# Redesigning a minibinder against a Spathaspora GSKIP domain protein

The target is a GSKIP domain-containing protein from Spathaspora.

Target sequence: MDIDTQVYELTTIHKEYESFFPQCQLKLGNVSVAARSYSDNGELLPASKDNYIYIQTQEGIDLKVSVELRGWYQLGAPKKSYETFEGFMQAVSPSFQVKFGDELSNKLLQVLQQS

Starting binder: SKKLKKLKKKIKKKFKKIYKNLYKYVLKKMERNGGKLSEDEYNLAKRKFKRIQFFFDAVMEQLKELIKENQ

Predicted complex (target, then binder):
Amino acid sequence: MDIDTQVYELTTIHKEYESFFPQCQLKLGNVSVAARSYSDNGELLPASKDNYIYIQTQEGIDLKVSVELRGWYQLGAPKKSYETFEGFMQAVSPSFQVKFGDELSNKLLQVLQQS
Amino acid sequence: SKKLKKLKKKIKKKFKKIYKNLYKYVLKKMERNGGKLSEDEYNLAKRKFKRIQFFFDAVMEQLKELIKENQ
């Protein structure tokens, strides 16, 4: 998968879901040096070969989520992939299932109120 | 109810427009690339279409349950 396309997809999802989780951080390890991160000790971390979104869910699950040609997957468990980020998150996070459903219901109710 | 059936039609119209806009985006990209998409561009477009389909199905399922409850 082209690195620029992967970065685009990860950045888009990160922007859309940044507020959905206690933590949601875009990690770009295969880009320019300016995008690299530093350790808590102030040392420049080595360039990672992986680009991903780090997510900490409401129930305390830590996930490193990325995307390739085959779809969305978790780093360390790349054999299972999903066609959508939302499909992946619904499969792994009960709190995401609830919040996603609540957001849909709230938006539907808002549209009903506008009539 | 009448309001729920009207909402269903409104949502279908909104998603039809979203599909149309994505289709136009893909056609414009192909025109810039000599009538062809790269493997990455094709798979990105495919994922965008699949995501829209996922949201449409989720919304329609919620509406189906609301309509069923009001019958």

All structures and outcomes here are computed, with changes in binding judged by scoring a predicted interface rather than by experiment.

## Helix 2 and the loop before it

The first mutant combines D40K and F55M. The binder's D40 touches target M1 and D2, hydrogen-bonding to D2's backbone close to its negative charge, while F55 rests against target E86 and F100. The modelled interface is essentially unchanged, so the starting design remains the running best. K40 forms a salt bridge with D2 but loses the hydrogen bond and M1, and M55 keeps both partners. Gains and losses may cancel.

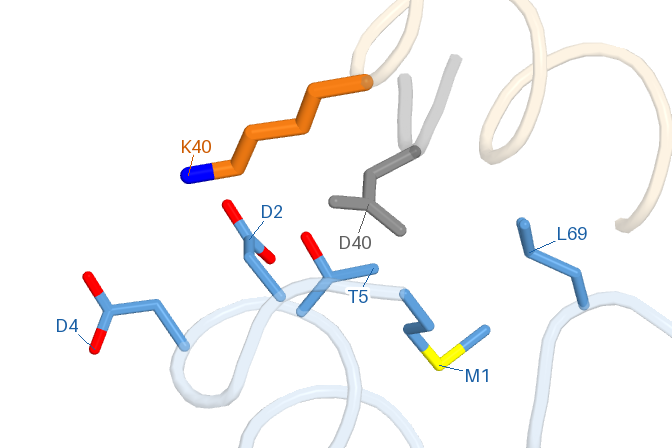
D40K near target M1, D2 and T5, with the old side chain gray, the new one orange and target residues blue. These views use one predicted model apiece and draw its polar contacts as dashes; the text goes by what most predictions agree on, which may be fewer bonds.

Next come K36S, L44F and L66I. Of the old residues, only L44 has steady contacts, with target T5, Y8 and E9. The modelled interface improves, and this becomes the running best. F44 meets the same trio, I66 reaches target L108, and S36 stays unengaged in the loop. Fuller hydrophobic packing is plausible, though no single swap can take the credit.

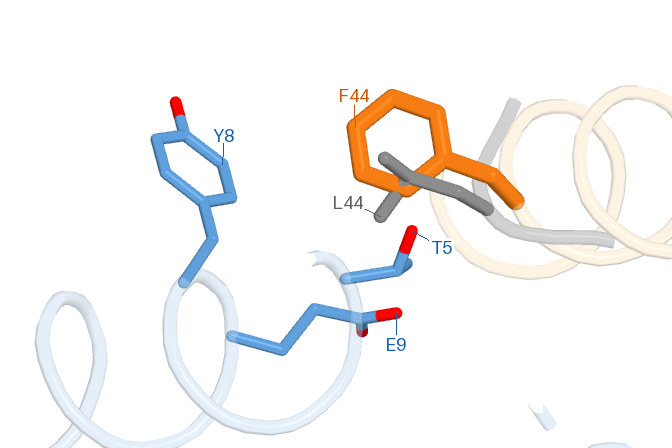
L44F beside target T5, Y8 and E9.

N43Q and A58G alter an asparagine lying against target L69 and an alanine grazing target F100 and L104. This mutant is expected to be a much weaker binder. Q43 still meets L69 and G58 brushes only L104, while binder E39 loses L69 and binder Q62 loses target L108. Glycine may loosen this stretch of helix, but either swap could be responsible.

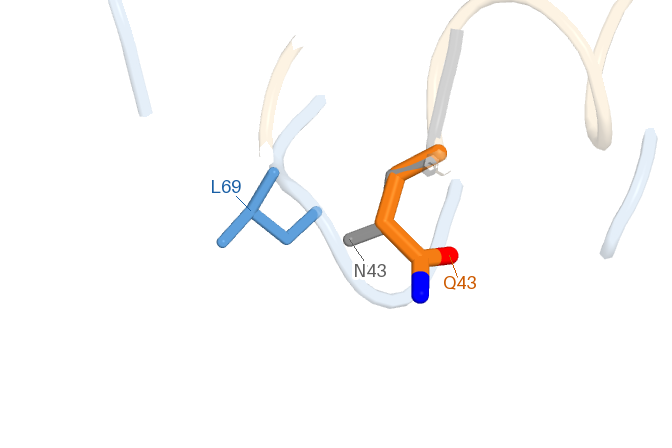
N43Q next to target L69.

Q62Y replaces a glutamine that hydrogen-bonds to target S105 and touches L108. By the score, it is far inferior. Tyrosine keeps those interactions, so the contacts do not explain the drop; perhaps the rigid ring fits poorly.

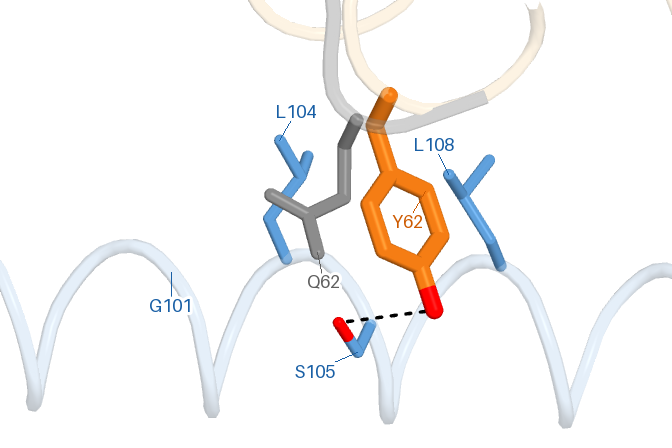
Q62Y among target G101, L104, S105 and L108.

N43G removes the asparagine side chain that leans on target L69. The mutant is expected to be a stronger binder and becomes the running best. G43 has no steady target contact, leaving the gain unexplained, although less bulk might let the helix settle more comfortably.

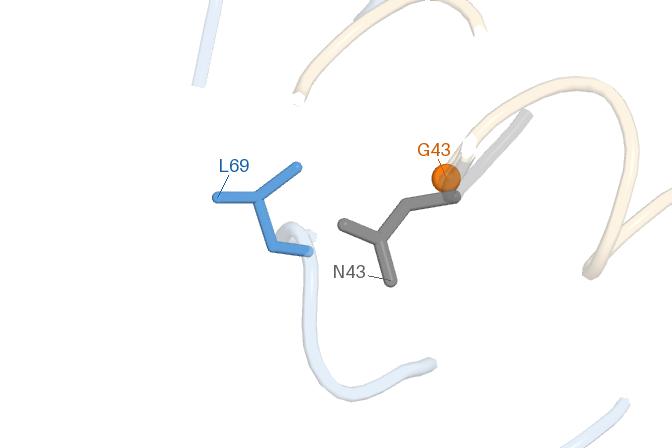
N43G beside target L69.

D40N neutralizes the binder aspartate beside target M1 and D2, while K46R replaces a lysine with no steady partner. The score hardly moves, and neither swap is kept. N40 preserves the backbone hydrogen bond, and R46 adds a salt bridge to target E83. An extra charge pair need not help, possibly because both charges must shed water to form it.

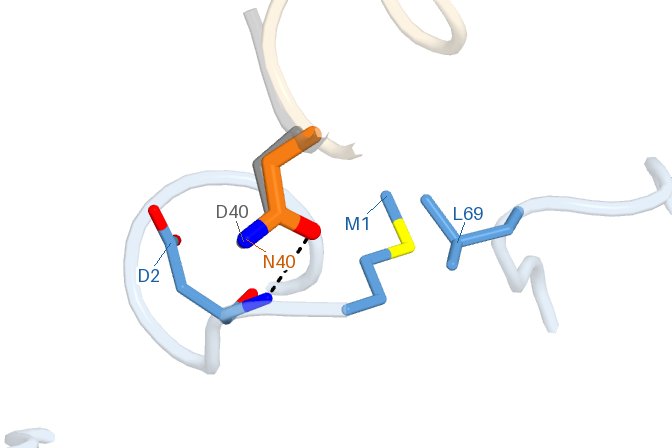
D40N with target M1, D2 and L69.

## Both helices and the target's hydrophobic face

K10M, F54N and A58W arrive together. Binder K10 has no steady contact, F54 nestles among target T84, E86, G87, Q90 and F100, and A58 skims target F100 and L104. The modelled interface deteriorates sharply, and the binder can no longer be placed reliably. Losing a well-surrounded ring, forcing in a tryptophan, or both could be the cause.

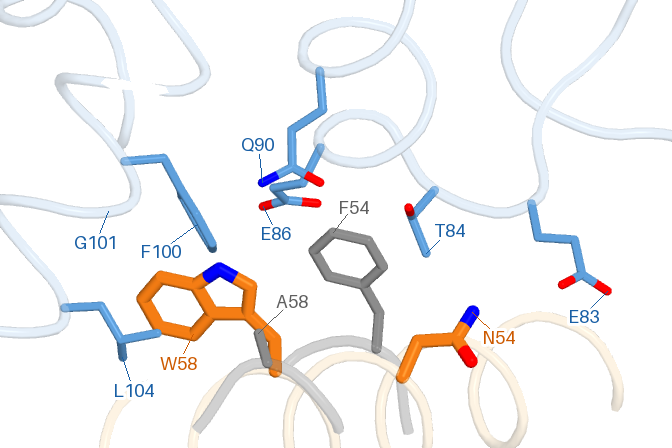
F54N and A58W laid onto the running best's pose, near target T84, E86, F100 and L104.

L4F and V59T change residues that touch target L112 and L104, respectively. Superior by the score, this mutant takes over as the running best. F4 stays on L112, T59 shifts to target L108, and binder I11 also reaches L108. The two helices may now sit better along the target's leucines, though the swaps' contributions cannot be separated.

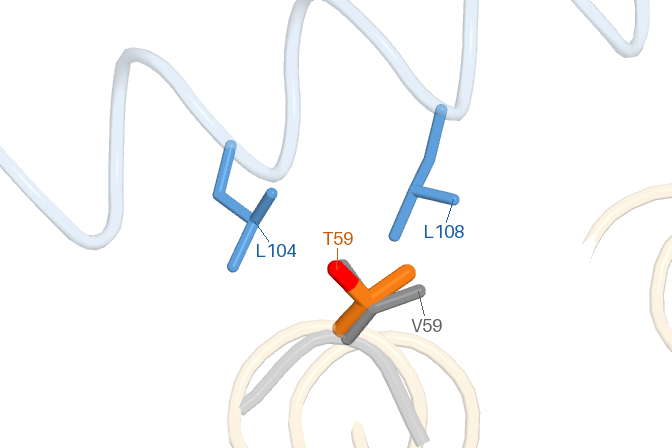
V59T near target L104 and L108.

A58G and L63A trim two light contacts: A58 with target F100 and L104, and L63 with target L108. The prediction is a much weaker binder. G58 still grazes L104 and A63 grazes L108, but binder F4 loses target L112 and binder Q62 loses its packing against S105 and L108, despite new contacts elsewhere. Both mutants containing A58G fare badly, which suggests a need for helical stiffness here without isolating that swap.

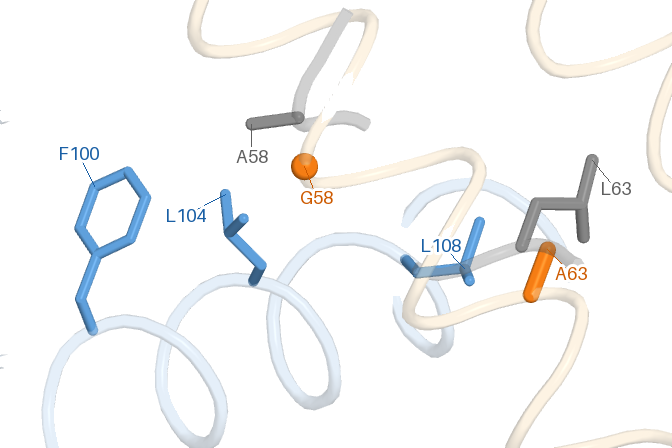
A58G and L63A opposite target F100, L104 and L108.

The next mutant carries F4I, D40Q and Q62S. On the target, F4 touches L112, D40 touches M1 and D2, and Q62 spans L104, S105 and L108. The modelled interface deteriorates. Q40 and S62 preserve the hydrogen bonds, but I4 only brushes L112, and both S62 and binder I11 lack contact with L108. Thinner packing is a likely reason.

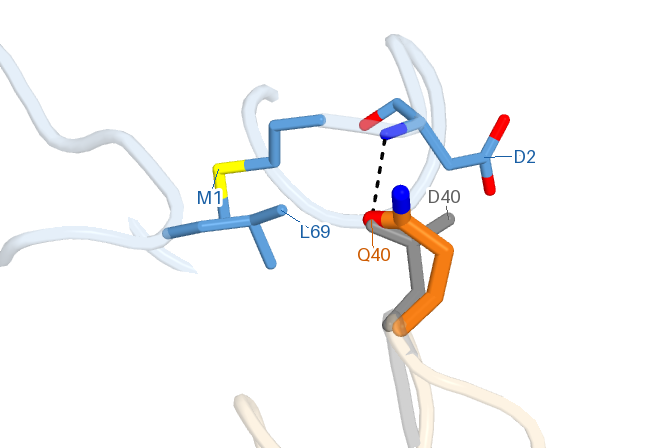
D40Q beside target M1, D2 and L69.

## Around the target's glutamates

E39W and R47V replace a glutamate resting on target L69 and an arginine that forms a salt bridge with target E9 and a hydrogen bond to the backbone of E68. The mutant is far inferior by the score, with no dependable placement on the target. Valine can make neither of arginine's polar links, although the bulky tryptophan may share the blame.

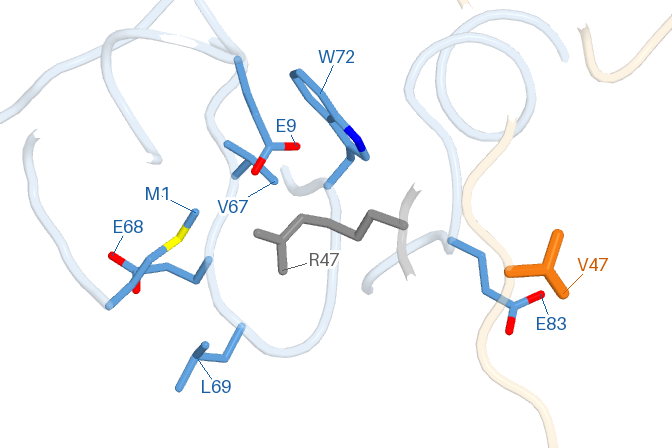
R47V laid onto the running best's pose, near target E9, E68 and L69.

F44R puts a charge where the binder's ring covers target T5, Y8 and E9. This is expected to be a weaker binder. R44 touches only Y8 and forms no salt bridge with E9, suggesting that this spot rewards broad nonpolar packing despite the nearby acid.

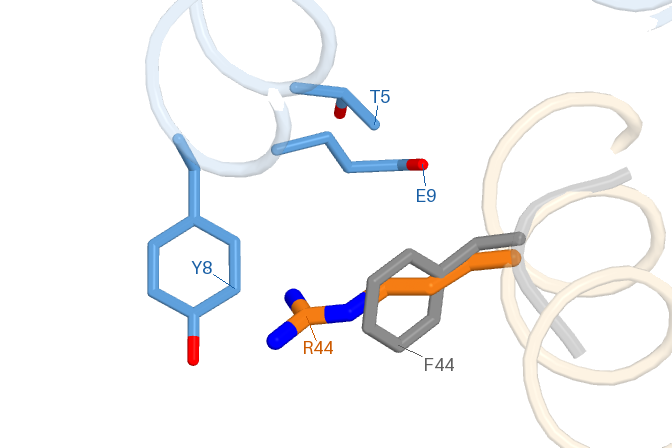
F44R against target T5, Y8 and E9.

R51V shortens an arginine that pairs with target E16 and E86 and lies against T84. The modelled interface deteriorates markedly. Valine retains T84 but loses both salt bridges. Because this swap is made alone, it is good evidence that these charge pairs matter in the model.

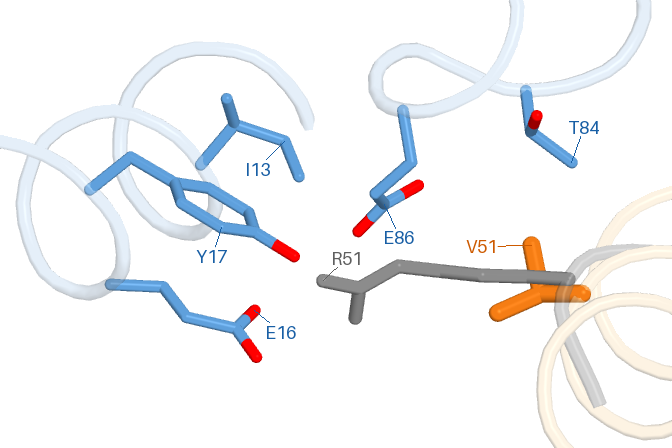
R51V among target E16, T84 and E86.

## Along the target's C-terminal helix

K10E reverses the charge of a helix 1 residue that just reaches target V111. Predicted binding is about the same, and the running best stands. E10 has no steady partner and binder I11 slips off target L108, so both lost contacts appear dispensable here.

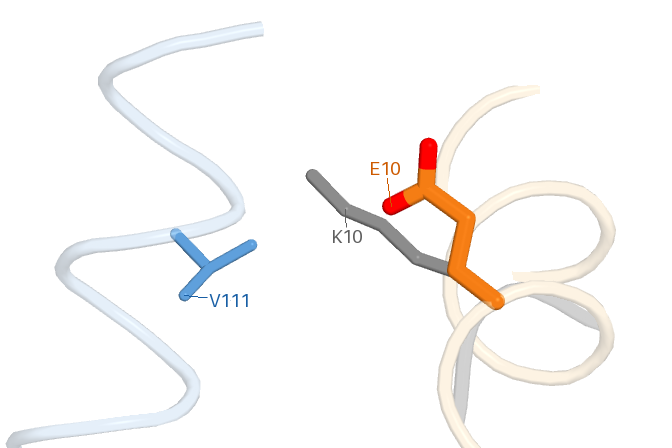
K10E near target V111.

I66M exchanges the isoleucine lying against target L108 and L109 for a more flexible side chain. The two designs are comparable by the score, and I66 stays. Methionine holds both leucines, probably supplying similar nonpolar surface, although binder F4 loses target L112.

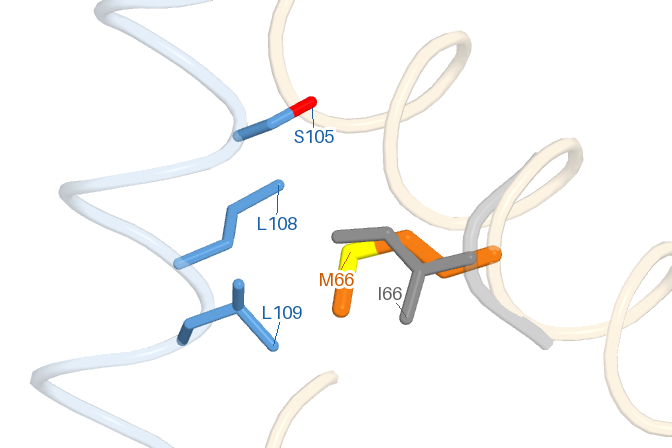
I66M with target S105, L108 and L109.

I66Q places an amide at that same contact with target L108 and L109. The result is inferior by the score. Q66 only skims target S105 and L108. Since methionine is similar in length and is tolerated, polarity is the likely problem.

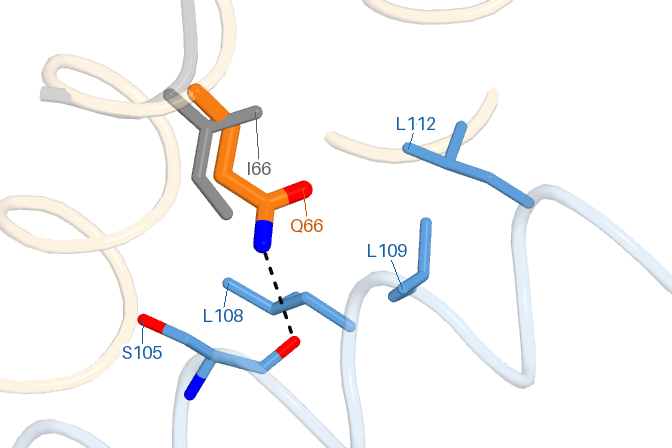
I66Q with target S105, L108, L109 and L112.

Q62E adds a charge where glutamine touches target L104, S105 and L108 and hydrogen-bonds to S105. The modelled interface holds steady, and the swap is not carried forward. Glutamate reproduces all of these contacts. Taken with the tyrosine and serine mutants, this suggests that size and shape count for more than charge here.

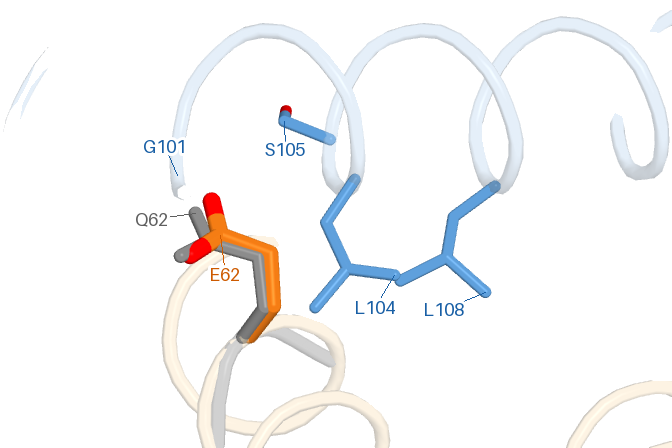
Q62E among target G101, L104, S105 and L108.

T59F enlarges a threonine that sits against target L108. Expected binding is little changed, so T59 remains. The ring reaches target L104, K107 and L108, and binder L7 gains L108, but binder F4 loses L112 and I66 loses L108. Local gains seem to be paid for elsewhere.

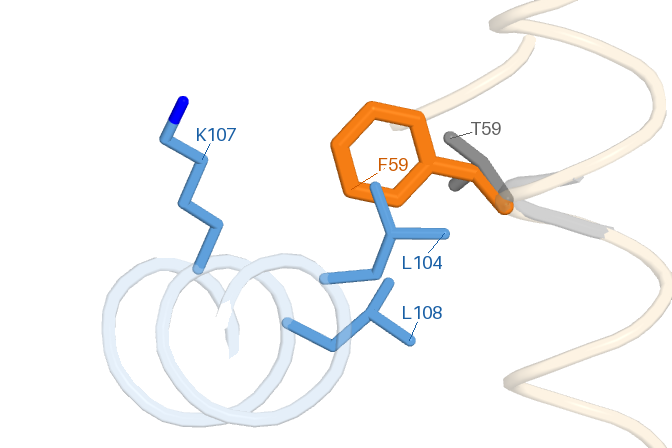
T59F beside target L104, K107 and L108.

I11L, F55E and L63I are made together. Binder I11 touches target L108, L63 grazes it, and F55 lies against target E86 and F100. A far weaker binder is predicted, with no trustworthy bound arrangement. Methionine was tolerated at position 55 in an earlier pair, whereas glutamate would remove nonpolar surface and put like charge beside E86. That makes F55E the leading suspect, though it is not tested alone.

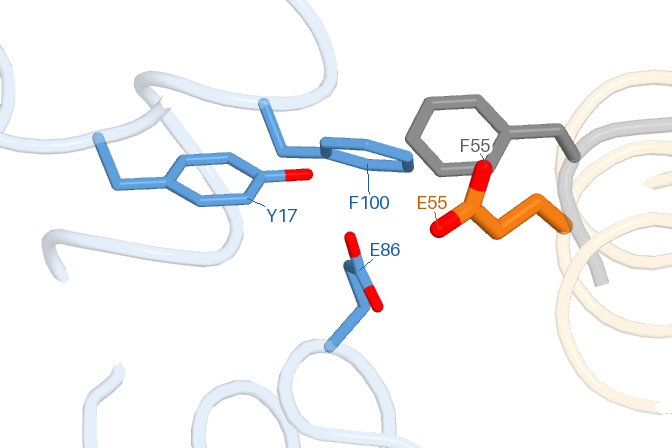
F55E laid onto the running best's pose, near target Y17, E86 and F100.

## The whole interface

The overall best design carries L4F, K36S, N43G, L44F, V59T and L66I. It is far superior to the start by the score, and its interface is confidently predicted.

Final binder: SKKFKKLKKKIKKKFKKIYKNLYKYVLKKMERNGGSLSEDEYGFAKRKFKRIQFFFDATMEQLKEIIKENQ

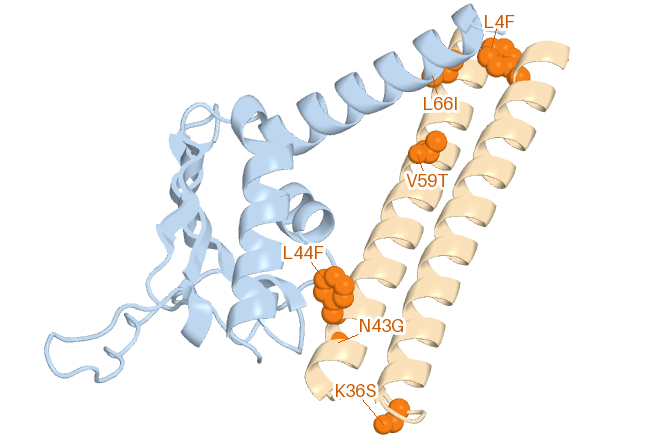
The final complex, with the target pale blue, the binder pale orange and side chains that differ from the start as orange spheres.

The predictions favor a binder that meets the target's glutamates with long, positive side chains on helix 2. The clearest case is R51, paired with target E16 and E86, and R47 probably serves likewise at target E9. Beside them, the model prefers large nonpolar residues: F44 against target T5, Y8 and E9 and, judging from combined swaps, F54 and F55 around target F100.

Along the target's leucine-rich helix, the favored binder has a hydrophobic residue at 66, either isoleucine or methionine, and glutamine or glutamate at 62 to reach target S105. Binder F4, L7 and I11 add packing from helix 1. Glycine suits position 43, while position 58 is most safely left as alanine.

The predictions argue against shortening the key arginines, putting polar side chains at binder positions 44, 54, 55 or 66, and placing tyrosine at 62. Extra salt bridges from 40 or 46, or a larger side chain at 59, bring no evident gain in the mutants tried.